One glutamate, on a helix lined with acidic side chains, sits at the center of this site on a CHASE domain-containing protein from Alphaproteobacteria. The binder is a nanobody. All structures and binding effects here are computed, and none has been tested by experiment.

Target: MQNWAIAIPWLLSILTIAVGGWQFWLKVDQANKEPFLRKQLELAFEASEVAAQLATTTDPETWEEARQGFWKLYWGPLAIVEDRDVEAAMVRFSKVIPDEPAAQITLPVDKLRVPSLELAHATRDLILESWNVKLAPLEGMGK

Starting nanobody: QVQLVESGGGLVQPGRSLRLSCAASGYPVGSGRSAWYRQAPGKQRELVASIITPSIIKYADSVKGRFTISRDNGKNTVYLQMNSLKPEDTAVYYCNVGASAYWGQGTQVTVSS

Predicted complex (target, then binder):
């Protein structure tokens, strides 16, 4: 005797639990990733701001502080969370930074302008990607 | 055109805290280096703290661990939180933005019994 009238409610219940578990997993997965994504965006913004300061400042004190700050970002926390395109732009920018003290160079360092813009564009692209990641739970729910 | 208004100074006992504020108008404090300097009687002006980004902050050795520089770009204001104040912190504190371009009038901080 096959009685799938009894089985249909059980199958629907199992499907409901599976969908709920999947939705919960997606929300947990996003919550686990969100602190890293926030940090990645924060550091990418700071790297872009520092690069712009290096390319445009005429103040030697700002120059020296920004150069030290750039290298701390480059070798430190940004390297941990860095996106591929941001990393490539950081490398290209780093190769153009003068090693001389600010007193021995002409400010602003014009040759940093184009690499600074390239880094800003890579940072913009990272922001747009992060926006898509933040929308993932809504897409899972709304579709 | 550019105005910097410092506030929060005063007379306090050693070990207490003060928070200095520098409200800027006509210049966005987040666009570059913001700094606090101080000048004690008979001494040269010295850097206390500077900030370019939240991750790029410099402190004088004499204030590390006690003072915190920050800024709120939405209020266009630079802050200096001064904790565990000592008599040697007595000075006029100046806000500086735009590199050497814009300076506040100074606010007196006196730490004395």
């Amino acid at each position: 005797m096959q009685n799938w009238a009894i089985a249909i409610p059980w199958l629907l219940s199992i499907l409901t639990i599976a969908v709920g578990g999947w939705q919960f997993w997606l929300k947990v997965d996003q919550a686990n990733k969100e602190p890293f994504l926030r940090k990645q965006l924060e550091l990418a913004f700071e790297a872009s701001e520092v690069a712009a300061q290096l390319a445009t400042t005429t103040d030697p004190e700002t120059w020296e502080e920004a150069r030290q700050g750039f290298w701390k970002l480059y070798w430190g926390p940004l390297a941990i969370v860095e996106d591929r395109d941001v990393e490539a732009a950081m490398v290209r920018f780093s190769k153009v930074i003068p090693d001389e003290p600010a007193a021995q160079i002409t400010l602003p360092v014009d040759k940093l302008r184009v690499p600074s813009l390239e880094l800003a564009h890579a940072t913009r692209d990272l922001i747009l990607e992060s926006w898509n990641v933040k929308l993932a739970p809504l897409e899972g729910m709304g579709k | 055109q550019v105005q910097l208004v410092e506030s929060g100074g005063g007379l306090v006992q050693p070990g207490r805290s003060l928070r200095l504020s520098c409200a800027a108008s006509g210049y966005p404090v987040g666009s570059g280096r913001s700094a606090w300097y101080r000048q004690a009687p008979g001494k040269q002006r010295e850097l206390v703290a500077s900030i370019i980004t939240p991750s790029i902050i410099k402190y004088a050795d004499s204030v590390k661990g006690r003072f915190t520089i920050s800024r709120d770009n939405g209020k266009n204001t630079v802050y200096l939180q001064m904790n565990s104040l000592k008599p040697e912190d007595t000075a006029v504190y100046y806000c500086n933005v735009g590199a050497s371009a814009y300076w506040g009038q100074g606010t007196q901080v006196t730490v004395s019994s």

Numbering runs sequentially along each chain, not by an antibody scheme. The central glutamate is target Glu65, met by binder Arg33, Ser50, Ile52 and Lys58. Each candidate mutates the reference, the best nanobody so far, and replaces it only by improving on it.

Ser100 in CDR3 just grazes target Asp59. What does glutamate in place of Ser100 do?

Prediction: The modelled interface deteriorates, and the binding pose becomes uncertain. Target Asp59 and Glu61 probably repel the added negative charge.

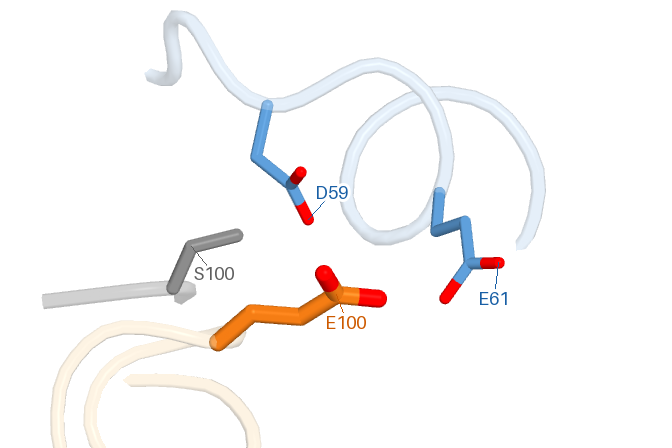
Glutamate in place of Ser100 near target Asp59 and Glu61, with the old side chain gray, the new one orange and target residues blue. Throughout, dashed lines are the polar contacts of just the one model drawn; the text follows the consensus of the predictions, so the two can differ.

Arg33 in CDR1 forms salt bridges with target Glu61 and Glu65 and rests against Thr62. What follows from glycine in place of Arg33?

Prediction: A large predicted loss, with no reliable pose. Glycine has no side chain, so the missing charge pairing is the likely cause.

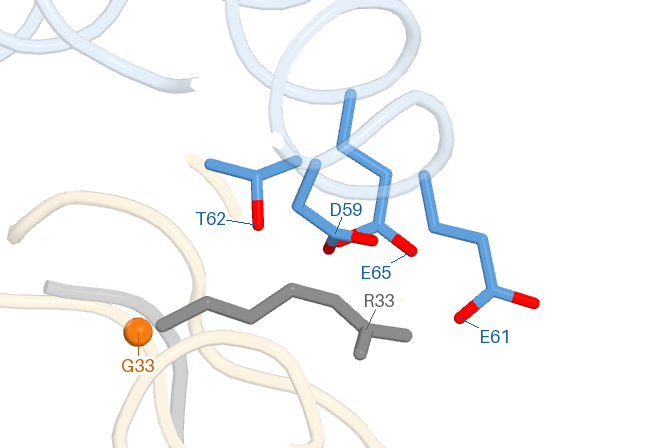
Glycine in place of Arg33, overlaid on the reference pose, with target Asp59, Glu61, Thr62 and Glu65.

Ser50 in CDR2 hydrogen-bonds to target Glu65. How does isoleucine in place of Ser50 fare?

Prediction: Predicted affinity falls sharply, and the nanobody cannot be placed with confidence. Isoleucine's side chain cannot donate that bond and probably crowds the carboxylate.

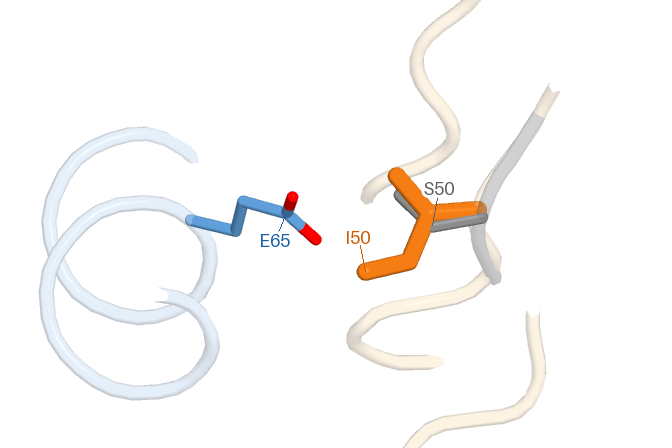
Isoleucine in place of Ser50, overlaid on the reference pose, with target Glu65.

Gly32 in CDR1 brushes target Gln53, Arg33 holds its salt bridges, and Ala99 in CDR3 lies against target Asp59. What about serine in place of Gly32, tyrosine in place of Arg33 and valine in place of Ala99 together?

Prediction: The modelled interface deteriorates severely, leaving no dependable pose. Losing arginine's charge is a plausible cause, though the mutations cannot be separated.

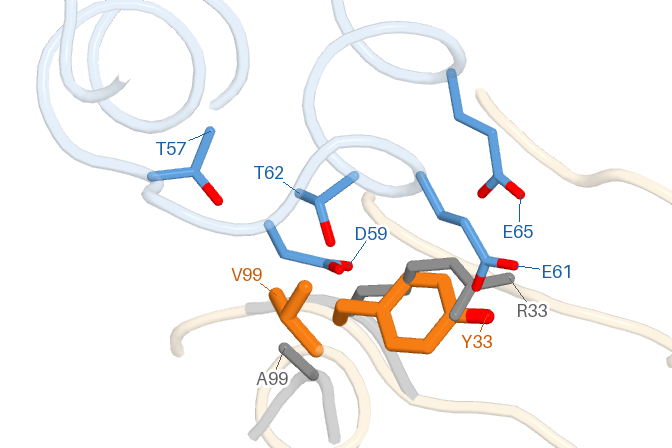
Tyrosine in place of Arg33 and valine in place of Ala99, overlaid on the reference pose, with target Asp59, Glu61, Thr62 and Glu65.

Ser55 in CDR2 hydrogen-bonds to target Glu46 through both backbone and side chain. What happens with tyrosine in place of Ser55?

Prediction: Predicted affinity decreases, and the pose is in doubt. Tyrosine's ring may carry its hydroxyl too far out to preserve the side-chain bond.

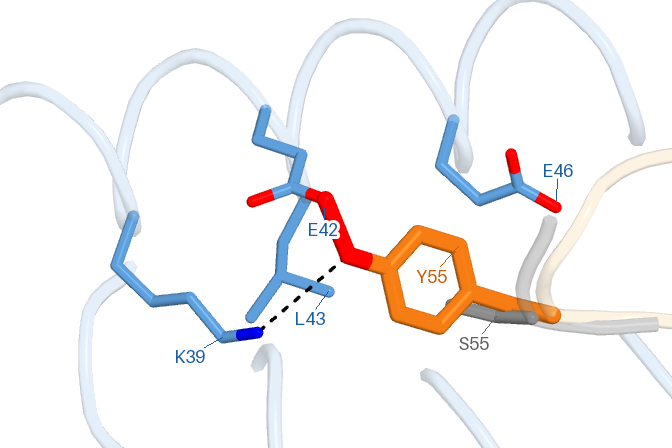
Tyrosine in place of Ser55, with target Lys39, Glu42, Leu43 and Glu46.

Return to Ser50 and its bond to target Glu65. What does histidine in place of Ser50 bring?

Prediction: A large predicted loss and an unsettled pose. Histidine can form hydrogen bonds, so its bulk may be the problem.

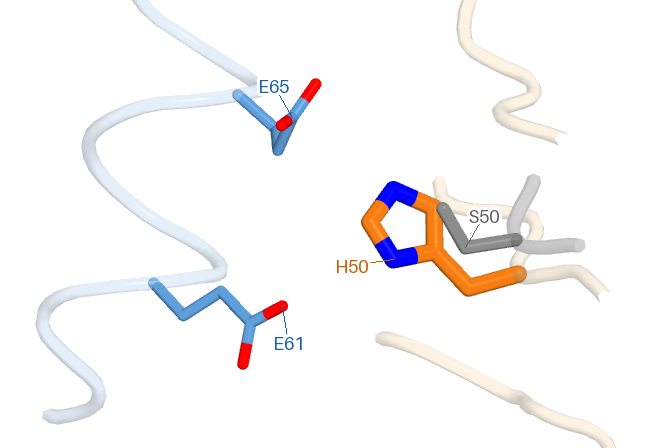
Histidine in place of Ser50, with target Glu61 and Glu65.

Ser55 still makes its bonds to target Glu46. What about arginine in place of Ser55?

Prediction: Predicted affinity holds about level, so serine stays. Arginine keeps the backbone bond, forms salt bridges with target Glu42 and Glu46, and touches Leu43. Repulsion from nearby target Lys39 may cancel the benefit.

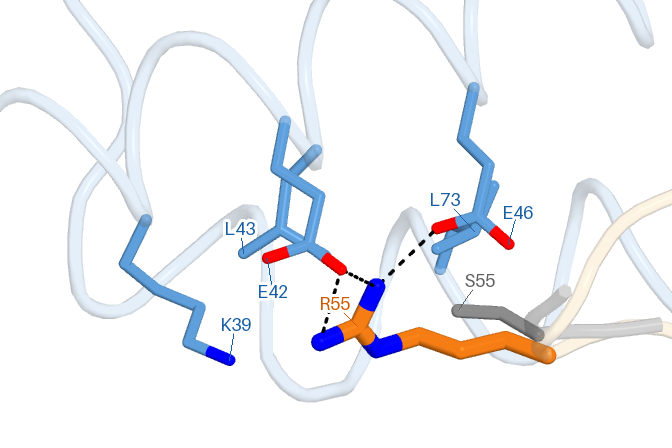
Arginine in place of Ser55, with target Lys39, Glu42, Leu43 and Glu46.

Pro54 in CDR2 makes only glancing contact with target Glu46. How does serine in place of Pro54 fare?

Prediction: This mutation is expected to reduce affinity, and the pose becomes unclear. Contacts explain little here; proline's rigidity may help shape the loop.

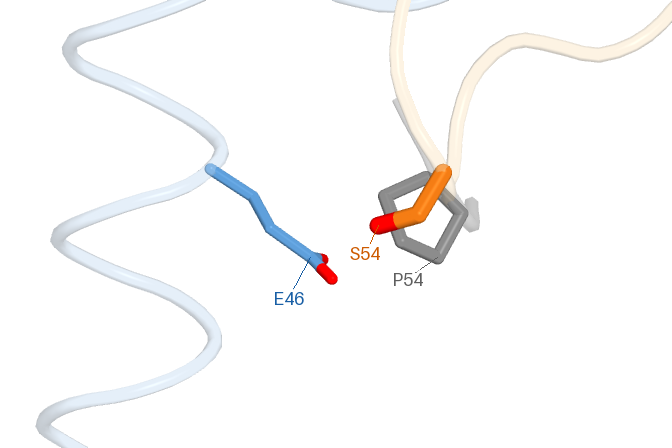
Serine in place of Pro54, with target Glu46.

Back at Ser100, which skims target Asp59, what does lysine in place of Ser100 do?

Prediction: Predicted affinity rises, and this candidate becomes the reference. Lys100 forms salt bridges with target Asp59 and Glu61, while binder Ala99 shifts its contact from target Asp59 to Thr62. Since glutamate had the opposite effect, complementary charge is the likely reason.

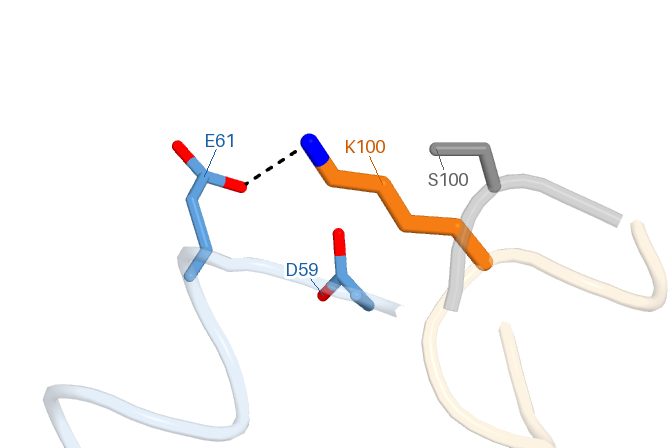
Lysine in place of Ser100, with target Asp59 and Glu61.

Lys58 in CDR2 rests on target Glu65; in CDR3, Gly98 has no lasting contact and Ala99 touches target Thr62. What comes of asparagine in place of both Lys58 and Gly98, with serine in place of Ala99?

Prediction: The modelled interface improves, and all three mutations carry forward. Asn58 still meets target Glu65, Asn98 finds no regular partner, and Ser99 adds a hydrogen bond to target Thr62. That bond may contribute, but no mutation can be credited alone.

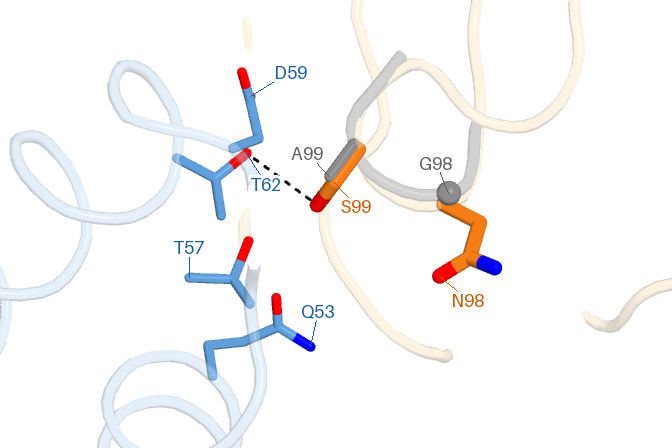
Serine in place of Ala99 and asparagine in place of Gly98, with target Gln53, Thr57, Asp59 and Thr62.

Ser50 remains hydrogen-bonded to target Glu65. What about asparagine in place of Ser50?

Prediction: Predicted affinity falls. Asparagine keeps the bond, and binder Ile52 and Ile56 gain contacts, but Arg33 loses its salt bridge to target Glu61 and its packing against Glu61 and Glu65. The larger side chain may displace the arginine.

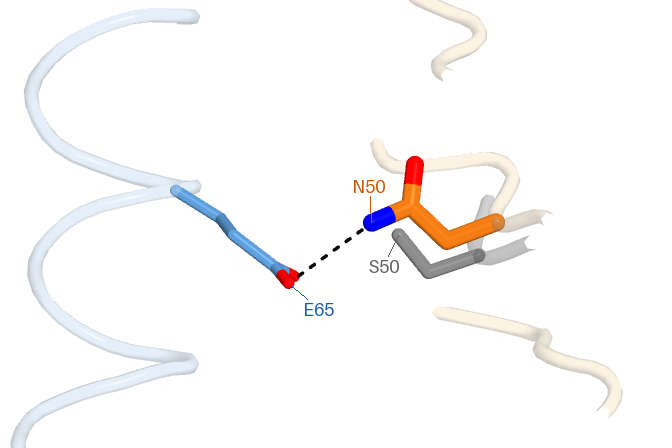
Asparagine in place of Ser50, with target Glu65.

Ile56 in CDR2 sits against target Val50 and Gly69. What follows from valine in place of Ile56?

Prediction: A predicted gain, and valine joins the reference. It retains only the contact with target Gly69, so the contacts do not explain the gain. Perhaps the shorter side chain fits more easily against the helices.

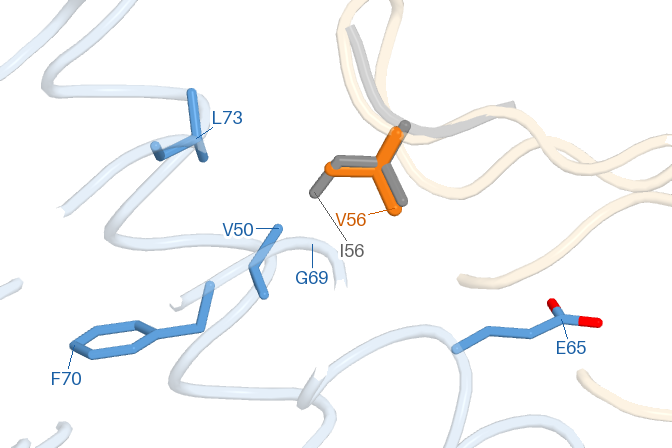
Valine in place of Ile56, with target Val50, Gly69 and Leu73.

Thr53 in CDR2 now hydrogen-bonds to target Glu46 and touches Glu49. Val56 meets target Gly69, and Ser99 bonds to target Thr62. What about glycine in place of Thr53, methionine in place of Val56 and alanine in place of Ser99?

Prediction: Predicted affinity decreases steeply, with no trustworthy pose. The lost hydroxyls, methionine's length or their combination could be responsible.

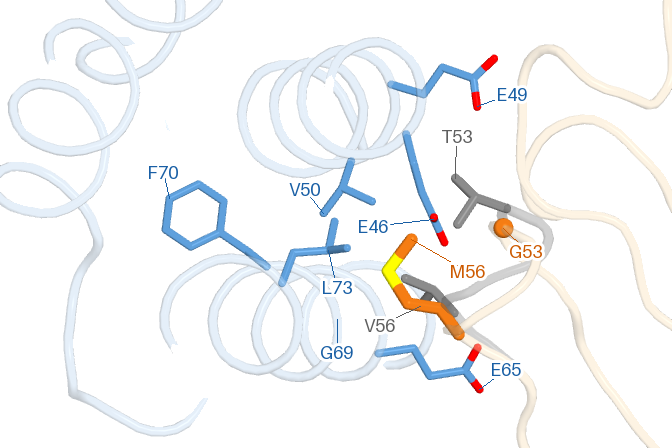
Methionine in place of Val56 and glycine in place of Thr53, with target Glu46, Glu49, Val50 and Gly69.

Gly32 brushes target Gln53, Thr53 engages target Glu46 and Glu49, and Asn58 touches target Glu65. How do tyrosine in place of Gly32 and serine in place of both Thr53 and Asn58 fare?

Prediction: Together they are expected to reduce affinity greatly. Tyr32 and Ser58 make much the same contacts as before, but Ser53 loses the bond to target Glu46 and the contact with Glu49. Binder Arg33 and Lys100 also lose packing, which may help outweigh new contacts from Ser31 and Ser99. No single mutation can be blamed.

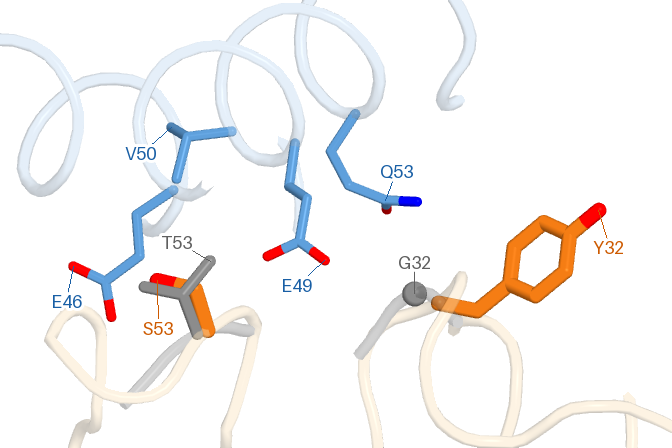
Serine in place of Thr53 and tyrosine in place of Gly32, with target Glu46, Glu49, Val50 and Gln53.

Ser99 lies against target Thr62 and hydrogen-bonds to it. What does isoleucine in place of Ser99 do?

Prediction: The modelled interface deteriorates sharply. Ile99 makes no stable contact, and neighboring Lys100 loses its packing against target Asp59 and Glu61. Besides removing the hydroxyl, the bulky side chain probably shifts the loop.

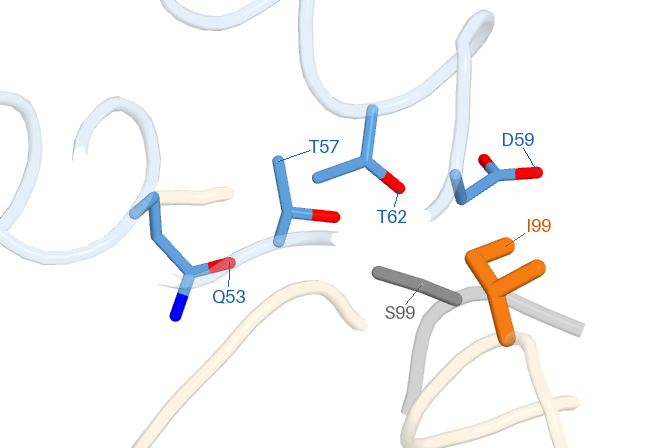
Isoleucine in place of Ser99, with target Gln53, Thr57, Asp59 and Thr62.

The best design overall carries Val56, Asn58, Asn98, Ser99 and Lys100. It shows a large predicted gain over the start and a confidently modelled interface.

Final nanobody: QVQLVESGGGLVQPGRSLRLSCAASGYPVGSGRSAWYRQAPGKQRELVASIITPSVINYADSVKGRFTISRDNGKNTVYLQMNSLKPEDTAVYYCNVNSKAYWGQGTQVTVSS

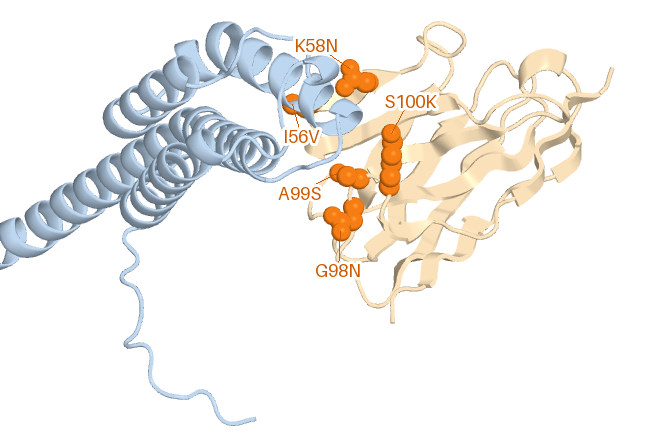
The final complex, with the target pale blue, the nanobody pale orange and side chains that differ from the start as orange spheres.

What does this target want from a binder? The predictions favor positive charge facing its acidic patch: Arg33 for target Glu61 and Glu65, and Lys100 for target Asp59 and Glu61. They also favor small hydroxyl side chains: Ser50 for target Glu65, Ser99 for target Thr62, and Thr53 and Ser55 for target Glu46, though arginine is tolerated at 55. Compact Val56 suits the surface at target Gly69, and Pro54 is worth keeping. Binder Tyr37 and Ile52 make contacts too, but were never varied. The predictions argue against negative charge at binder position 100, removing the arginine at 33, anything bulkier than serine at 50, tyrosine at 55 and a large hydrophobic side chain at 99.